User: How can a binder cover an exposed patch of aromatic and aliphatic side chains while accommodating the charged groups around it? The site is on archaeal Gar1, a protein of the H/ACA RNA-protein complex, and the binder is a 93-residue minibinder.

Target: MTKRKGLRGLGTVLHVFDNKLIVKGSRIKVKRLINSIVVTEEKRRIGKVYDIFGPVNQPYIGITVFEGIKEEEIKKLANKKIFVL

Starting binder: MEYYTNGPDSSPVVELSDDTIRITITVDGESRSKVLDAYDSEAIINFLEDALDEFGVEYSELYVDEDADDPTAIYTVKLKDGRYFNIAVVLKQ

Predicted structure:
Amino acid sequence: MTKRKGLRGLGTVLHVFDNKLIVKGSRIKVKRLINSIVVTEEKRRIGKVYDIFGPVNQPYIGITVFEGIKEEEIKKLANKKIFVL
Amino acid sequence: MEYYTNGPDSSPVVELSDDTIRITITVDGESRSKVLDAYDSEAIINFLEDALDEFGVEYSELYVDEDADDPTAIYTVKLKDGRYFNIAVVLKQ
């Protein structure tokens, strides 16, 4: 049995609004990132990628947060590192 | 500098000079472009509103977010059908 893959760093949450996050991307491969599941450092599933935009060398990633996550919890994600499975 | 383009509904930005950009907005196959001052957020918002109106696309919100620690202005369009479009404009300082 091969070792399960670790988390890939997506970047740091820059803006939070509605049920959306805008992430300032780290230097990552963005191939097939749309609809990827996004998790916290604790591996808590929080949402899915809906968009990748901005400069190729500094991508920004839009995330829709799952409906079961409260607005207060979403706001606490500001300035936190976020990951993709 | 190259920007991401994601399918037919992406909104690419092309840097023409240090403070001049060309923004293209495409929604449902309708597309419009304009050369704008990257620092003129009011003009950019007006262009996006005018384009959406011309497309006949209803939106509920259109605004810009800026962060003192990030030299990028992020425009958000919330369509009435629940879709969000984002445009990043890098503000060089």

Advisor: The starting binder lays its strands across the target's strands, with its N-terminal loop alongside. Every structure and every effect of a swap here is computed, not measured. Each mutant is compared with the template, the best binder so far.

User: Take arginine in place of the binder's Tyr4, a loop residue that hydrogen-bonds to the target's backbone and nestles among its Val30, Ile52, Phe53, Pro55, Val56 and Pro59. What is the predicted effect on binding?

Advisor: None, so the template stays. Arg4 finds no lasting partner and binder Asn6 loses its contacts, but a new backbone hydrogen bond from binder Gly7 to target Ile52 may compensate.

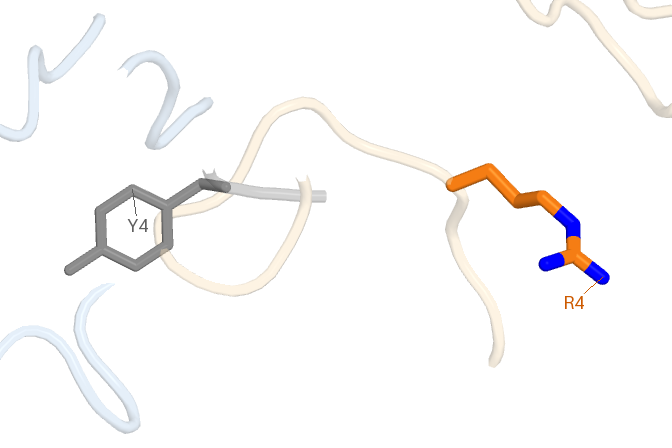
Arginine (orange) in place of Tyr4 (gray), with the old binder laid onto the new pose; target residues, blue elsewhere, are too distant to draw. The close-ups each come from a single predicted structure, whose polar contacts are dashed; the discussion ignores those that don't recur across predictions.

User: Binder Tyr63, on strand 4, grazes target Phe17. Is histidine in its place likely to gain or lose affinity?

Advisor: Likely to gain, and this mutant becomes the template. His63 rests against Phe17, and binder Ile74 reaches target Ile22. The smaller ring may let the strands settle closer.

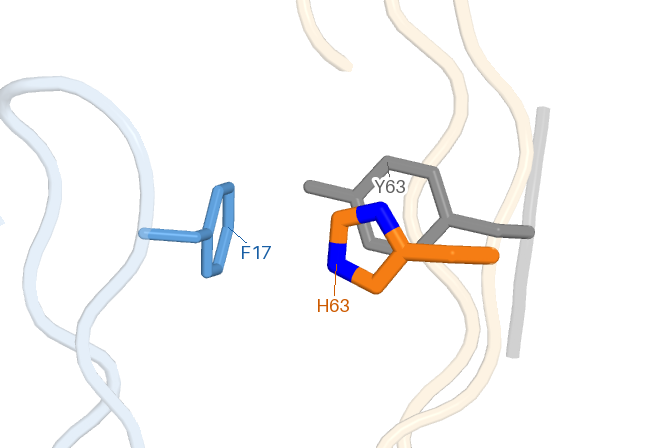
Histidine in place of Tyr63, with target Phe17.

User: Binder Tyr84, on strand 6, lies against target Phe17, Lys20 and Tyr50 and hydrogen-bonds to Asp18. What is the expected effect of phenylalanine in its place?

Advisor: It is expected to diminish binding. Phe84 keeps Lys20 and Tyr50 but loses Phe17 and the bond to Asp18, suggesting that the hydroxyl helps position the ring. Tyrosine stays.

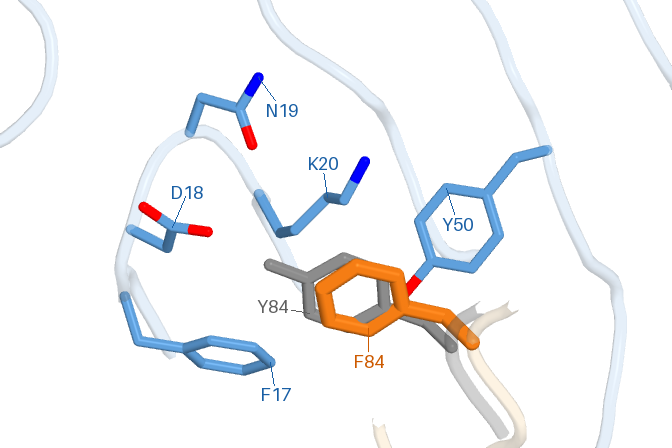
Phenylalanine in place of Tyr84, with target Phe17, Asp18, Lys20 and Tyr50.

User: The binder's loop residue Tyr3 touches target Gly54 and Pro55, and its Thr76, on strand 5, touches target Phe17. Does lysine in place of Tyr3, with tyrosine in place of Thr76, strengthen binding?

Advisor: No, predicted binding gets far weaker, and both are dropped. The mutant cannot be placed reliably on the target. Crowding at 76 or lost ring packing at 3 is plausible, but their effects cannot be separated.

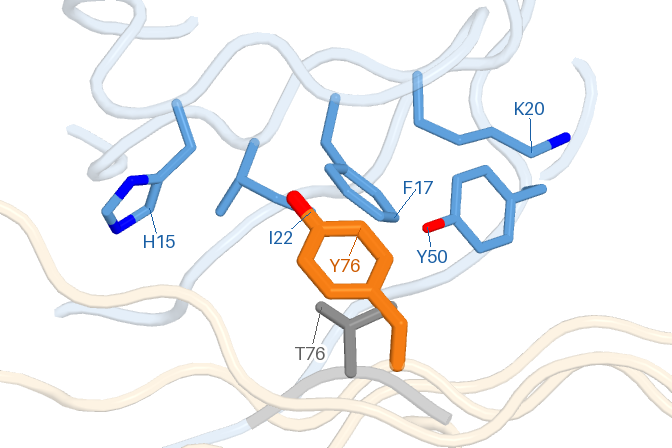
Tyrosine in place of Thr76, with target Phe17, Lys20 and Ile22.

User: Binder Asn86, on strand 6, hydrogen-bonds to target Tyr50 and leans on Phe53. Would lysine in its place improve on the template?

Advisor: No, it is a large predicted setback, so asparagine stays. No dependable binding arrangement emerges. A long, charged side chain may fit poorly where a short, neutral amide sits.

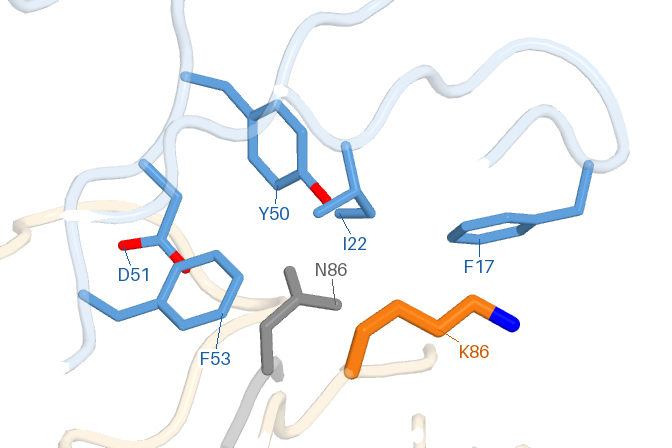
Lysine in place of Asn86, with target Tyr50, Asp51 and Phe53.

User: The binder's loop residue Glu66 brushes target His15, while its Ala88, on strand 6, meets target Phe53 and Tyr60. What would you expect from leucine in place of Glu66 plus glutamine in place of Ala88?

Advisor: Much weaker predicted binding, so neither is kept. The complex is too uncertain to read contacts from. Glutamine may be too large beside those rings, though the leucine could also be responsible.

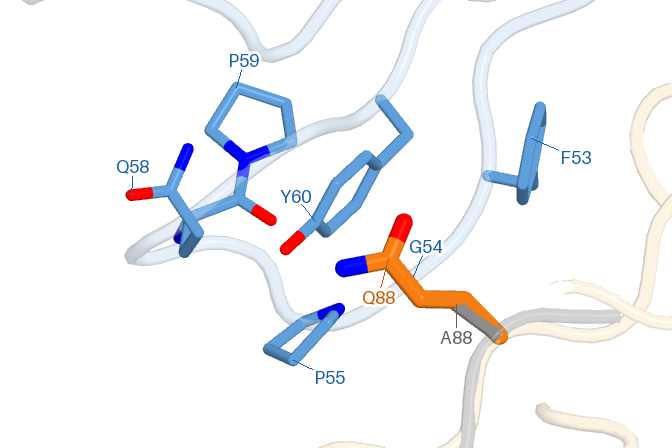
Glutamine in place of Ala88, laid onto the earlier design's pose, with target Phe53, Pro55 and Tyr60.

User: Binder Pro12, on strand 1, has no persistent contact with the target. Briefly, what is the consequence of valine in its place?

Advisor: A large predicted improvement, making this the template. Val12 has no steady partner either. Elsewhere, binder Asp67 gains a salt bridge to target Lys24 and binder Glu66 a backbone hydrogen bond to target His15, while binder Tyr3 and Asp70 lose some contacts. Valine suits strands and restores the backbone NH that proline lacks, so the benefit may come through the fold.

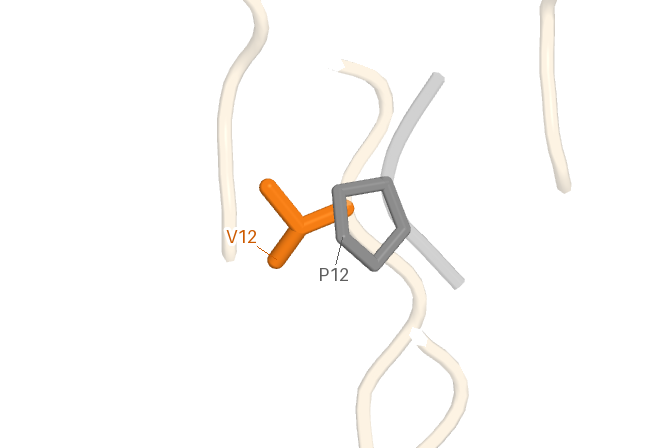
Valine in place of Pro12, with no target residue near enough to draw.

User: Binder Asp69, in a loop, only skims target Lys24. Is leucine in its place likely to gain or lose affinity?

Advisor: It is predicted to lose affinity and is set aside. Leu69 holds no target contact, and binder Glu66 loses its bond to target His15. Aspartate may better support this loop's shape.

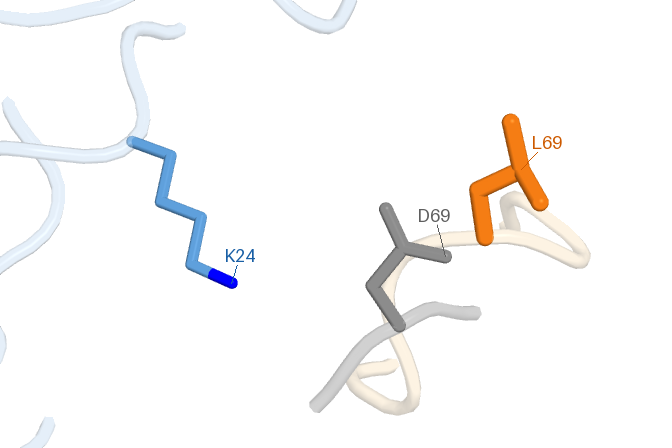
Leucine in place of Asp69, with target Lys24.

User: Binder Asn86 now hydrogen-bonds to both Tyr50 and Asp51 of the target and still meets Phe53. What is the expected effect of aspartate in its place?

Advisor: It is expected to diminish binding greatly, so the template stands. Asp86 keeps Tyr50 and Phe53 and gains a salt bridge to target Lys20, but puts negative charge beside Asp51. Repulsion may outweigh the bridge. Since lysine also fares badly, a neutral amide seems preferred.

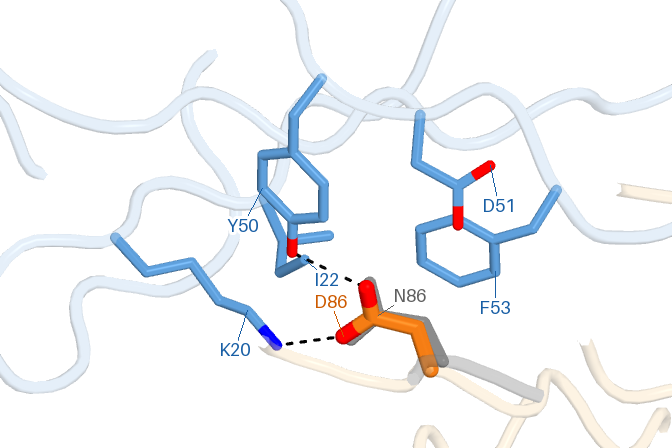
Aspartate in place of Asn86, with target Lys20, Tyr50, Asp51 and Phe53.

User: Binder Ile87, on strand 6, hardly reaches target Phe53. Does valine in its place strengthen binding?

Advisor: No, modelled binding gets weaker, and isoleucine stays. Val87 is just as marginal at the interface, while contacts shift in the binder's N-terminal loop. The contacts offer no clear explanation.

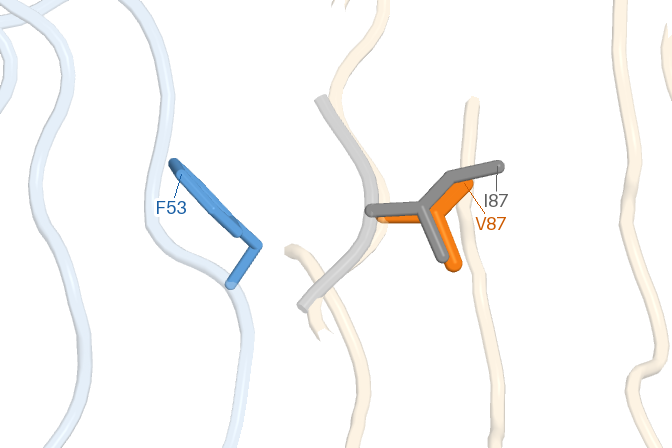
Valine in place of Ile87, with target Phe53.

User: Would tyrosine in place of binder Asp69, the loop residue skimming target Lys24, improve on the template?

Advisor: No, it is a predicted setback and is not kept. Tyr69 finds no stable partner, though no established contact disappears. With leucine also unfavorable, the loop may prefer a small, negative residue near that lysine.

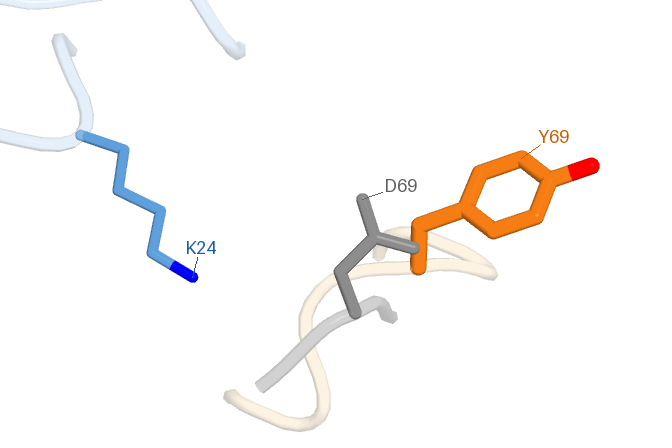
Tyrosine in place of Asp69, with target Lys24.

User: Binder Asp65, on strand 4, sits against target His15. What would you expect glutamate in its place to do to binding?

Advisor: Probably weaken it, so aspartate remains. Glu65 keeps the same charge and the same neighbor, and the contacts do not show why the extra methylene is unfavorable.

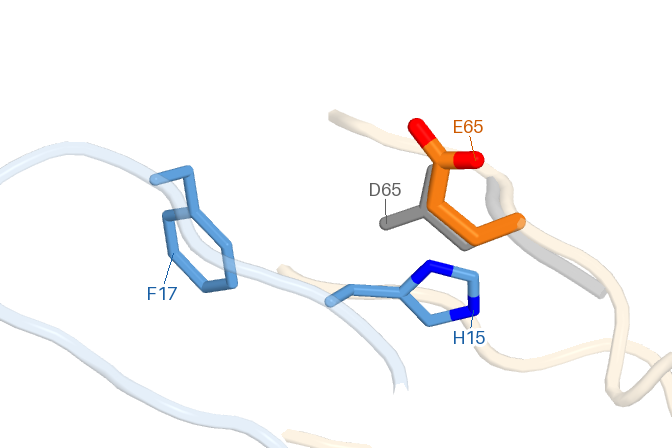
Glutamate in place of Asp65, with target His15 and Phe17.

User: In the binder's N-terminal loop, Tyr4 covers the hydrophobic cluster around target Ile52, and Asn6 hydrogen-bonds to target Asp51. Sum up the consequence of phenylalanine in place of Tyr4 with histidine in place of Asn6.

Advisor: A steep predicted decline, and neither carries forward. Phe4 only grazes Ile52, and His6 scarcely reaches target Ile34 and Asp51. The loop appears to loosen. Neither swap can be blamed alone, especially as arginine at 4 is tolerated.

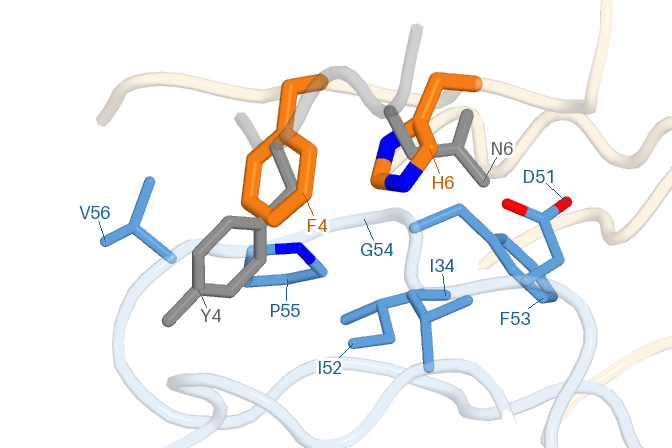
Phenylalanine in place of Tyr4 and histidine in place of Asn6, with target Ile34, Asp51, Ile52 and Phe53.

User: On binder strand 5, Thr76 touches target Phe17, while Leu79 has no regular target partner. Is valine in place of Thr76, with lysine in place of Leu79, likely to gain or lose affinity?

Advisor: It is predicted to gain, and both swaps enter the template. Val76 contacts target Phe17, Lys20 and Ile22, while Lys79 stays unengaged. Binder Glu58 also reaches Phe17, as binder His63 leaves it. Trading a hydroxyl for a methyl plausibly suits this greasy patch, but no mutant isolates that swap.

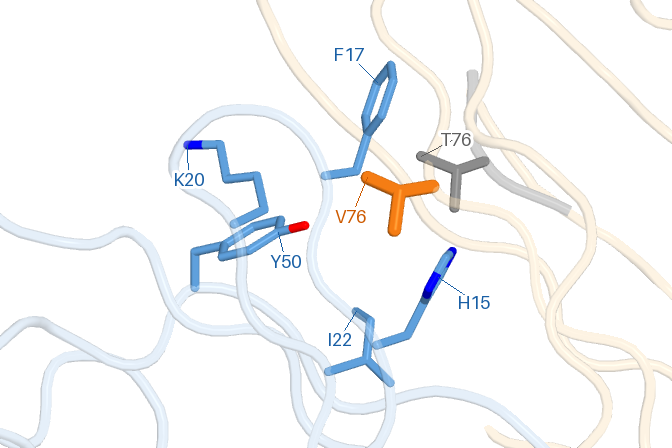
Valine in place of Thr76, with target Phe17, Lys20 and Ile22.

User: Binder Tyr3 lies on target Gly54 and Pro55, and binder Ile74, on strand 5, spans target Ile22, Phe53 and Tyr60. What is the expected effect of isoleucine in place of Tyr3 plus valine in place of Ile74?

Advisor: Binding is expected to fall sharply, so both are discarded. Ile3 disengages, Val74 loses Ile22, and binder Met1 and Glu2 let go of target Pro55 and Val56. Reduced packing at either site could contribute.

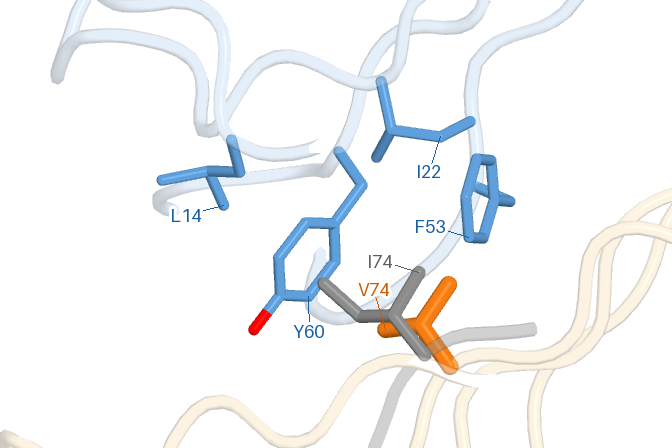
Valine in place of Ile74, with target Ile22, Phe53 and Tyr60.

User: Binder Tyr84 now touches target Phe17, Asp18, Lys20 and Tyr50, retaining its hydrogen bond to Asp18. Does leucine in its place strengthen binding?

Advisor: No, computed binding gets far weaker, and tyrosine stays. Of those partners, Leu84 keeps only Lys20. It apparently lacks the reach and flat face to span them.

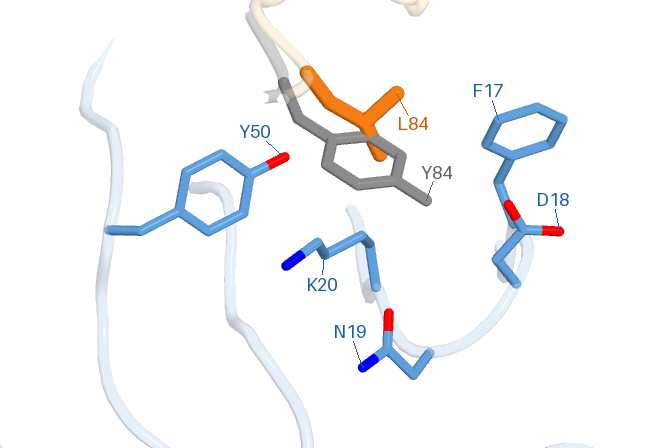
Leucine in place of Tyr84, with target Phe17, Asp18, Lys20 and Tyr50.

User: Would isoleucine in place of that same Tyr84, which bridges from target Asp18 to Tyr50, improve on the template?

Advisor: No, it is a large predicted setback, leaving the template unchanged. Ile84 touches target Lys20 and Tyr50 but misses Phe17 and Asp18, although binder Lys78 gains a salt bridge to Asp18. Phenylalanine's milder loss, on an earlier template, suggests that both ring and hydroxyl matter.

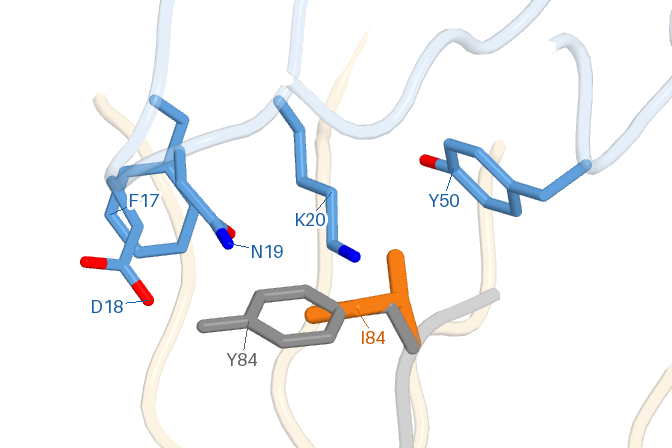
Isoleucine in place of Tyr84, with target Phe17, Asp18, Lys20 and Tyr50.

User: Which design is best overall, and what does this target want?

Advisor: The best carries valine in place of Pro12, histidine in place of Tyr63, valine in place of Thr76 and lysine in place of Leu79. It is predicted to bind far better than the starting binder, with a confidently modelled interface.

Final binder: MEYYTNGPDSSVVVELSDDTIRITITVDGESRSKVLDAYDSEAIINFLEDALDEFGVEYSELHVDEDADDPTAIYVVKKKDGRYFNIAVVLKQ

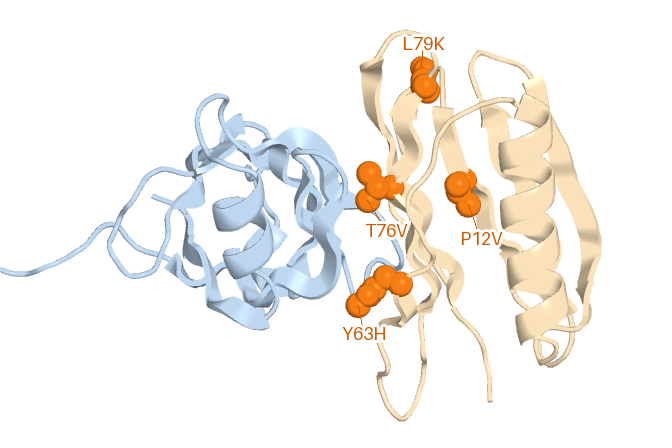
The final complex, with the target pale blue, the binder pale orange and the side chains that differ from the start as orange spheres.

The predictions favor a compact nonpolar center, with binder Ile74, Val76 and Ala88 covering target Phe17, Ile22, Phe53 and Tyr60. Beside it, they favor tyrosine at 84, whose hydroxyl reaches target Asp18, and a neutral amide at 86, bonded to target Tyr50 and Asp51.

At the edge, binder His63 ends up against target Leu14 and His15, and the short acid Asp65 pairs with target Lys24 and Tyr60. The binder's N-terminal loop follows target Gly54 to Val56, though its Tyr4 can give way to arginine. Away from the interface, valine is favored over proline at 12.

The predictions argue against replacing binder Tyr84, putting either charge at 86, lengthening Asp65, shortening Ile87 or placing bulky hydrophobic residues at 69. More tentatively, because the evidence comes from paired swaps, they favor keeping Tyr3, Asn6 and Ile74 and avoiding large side chains at 76 and 88.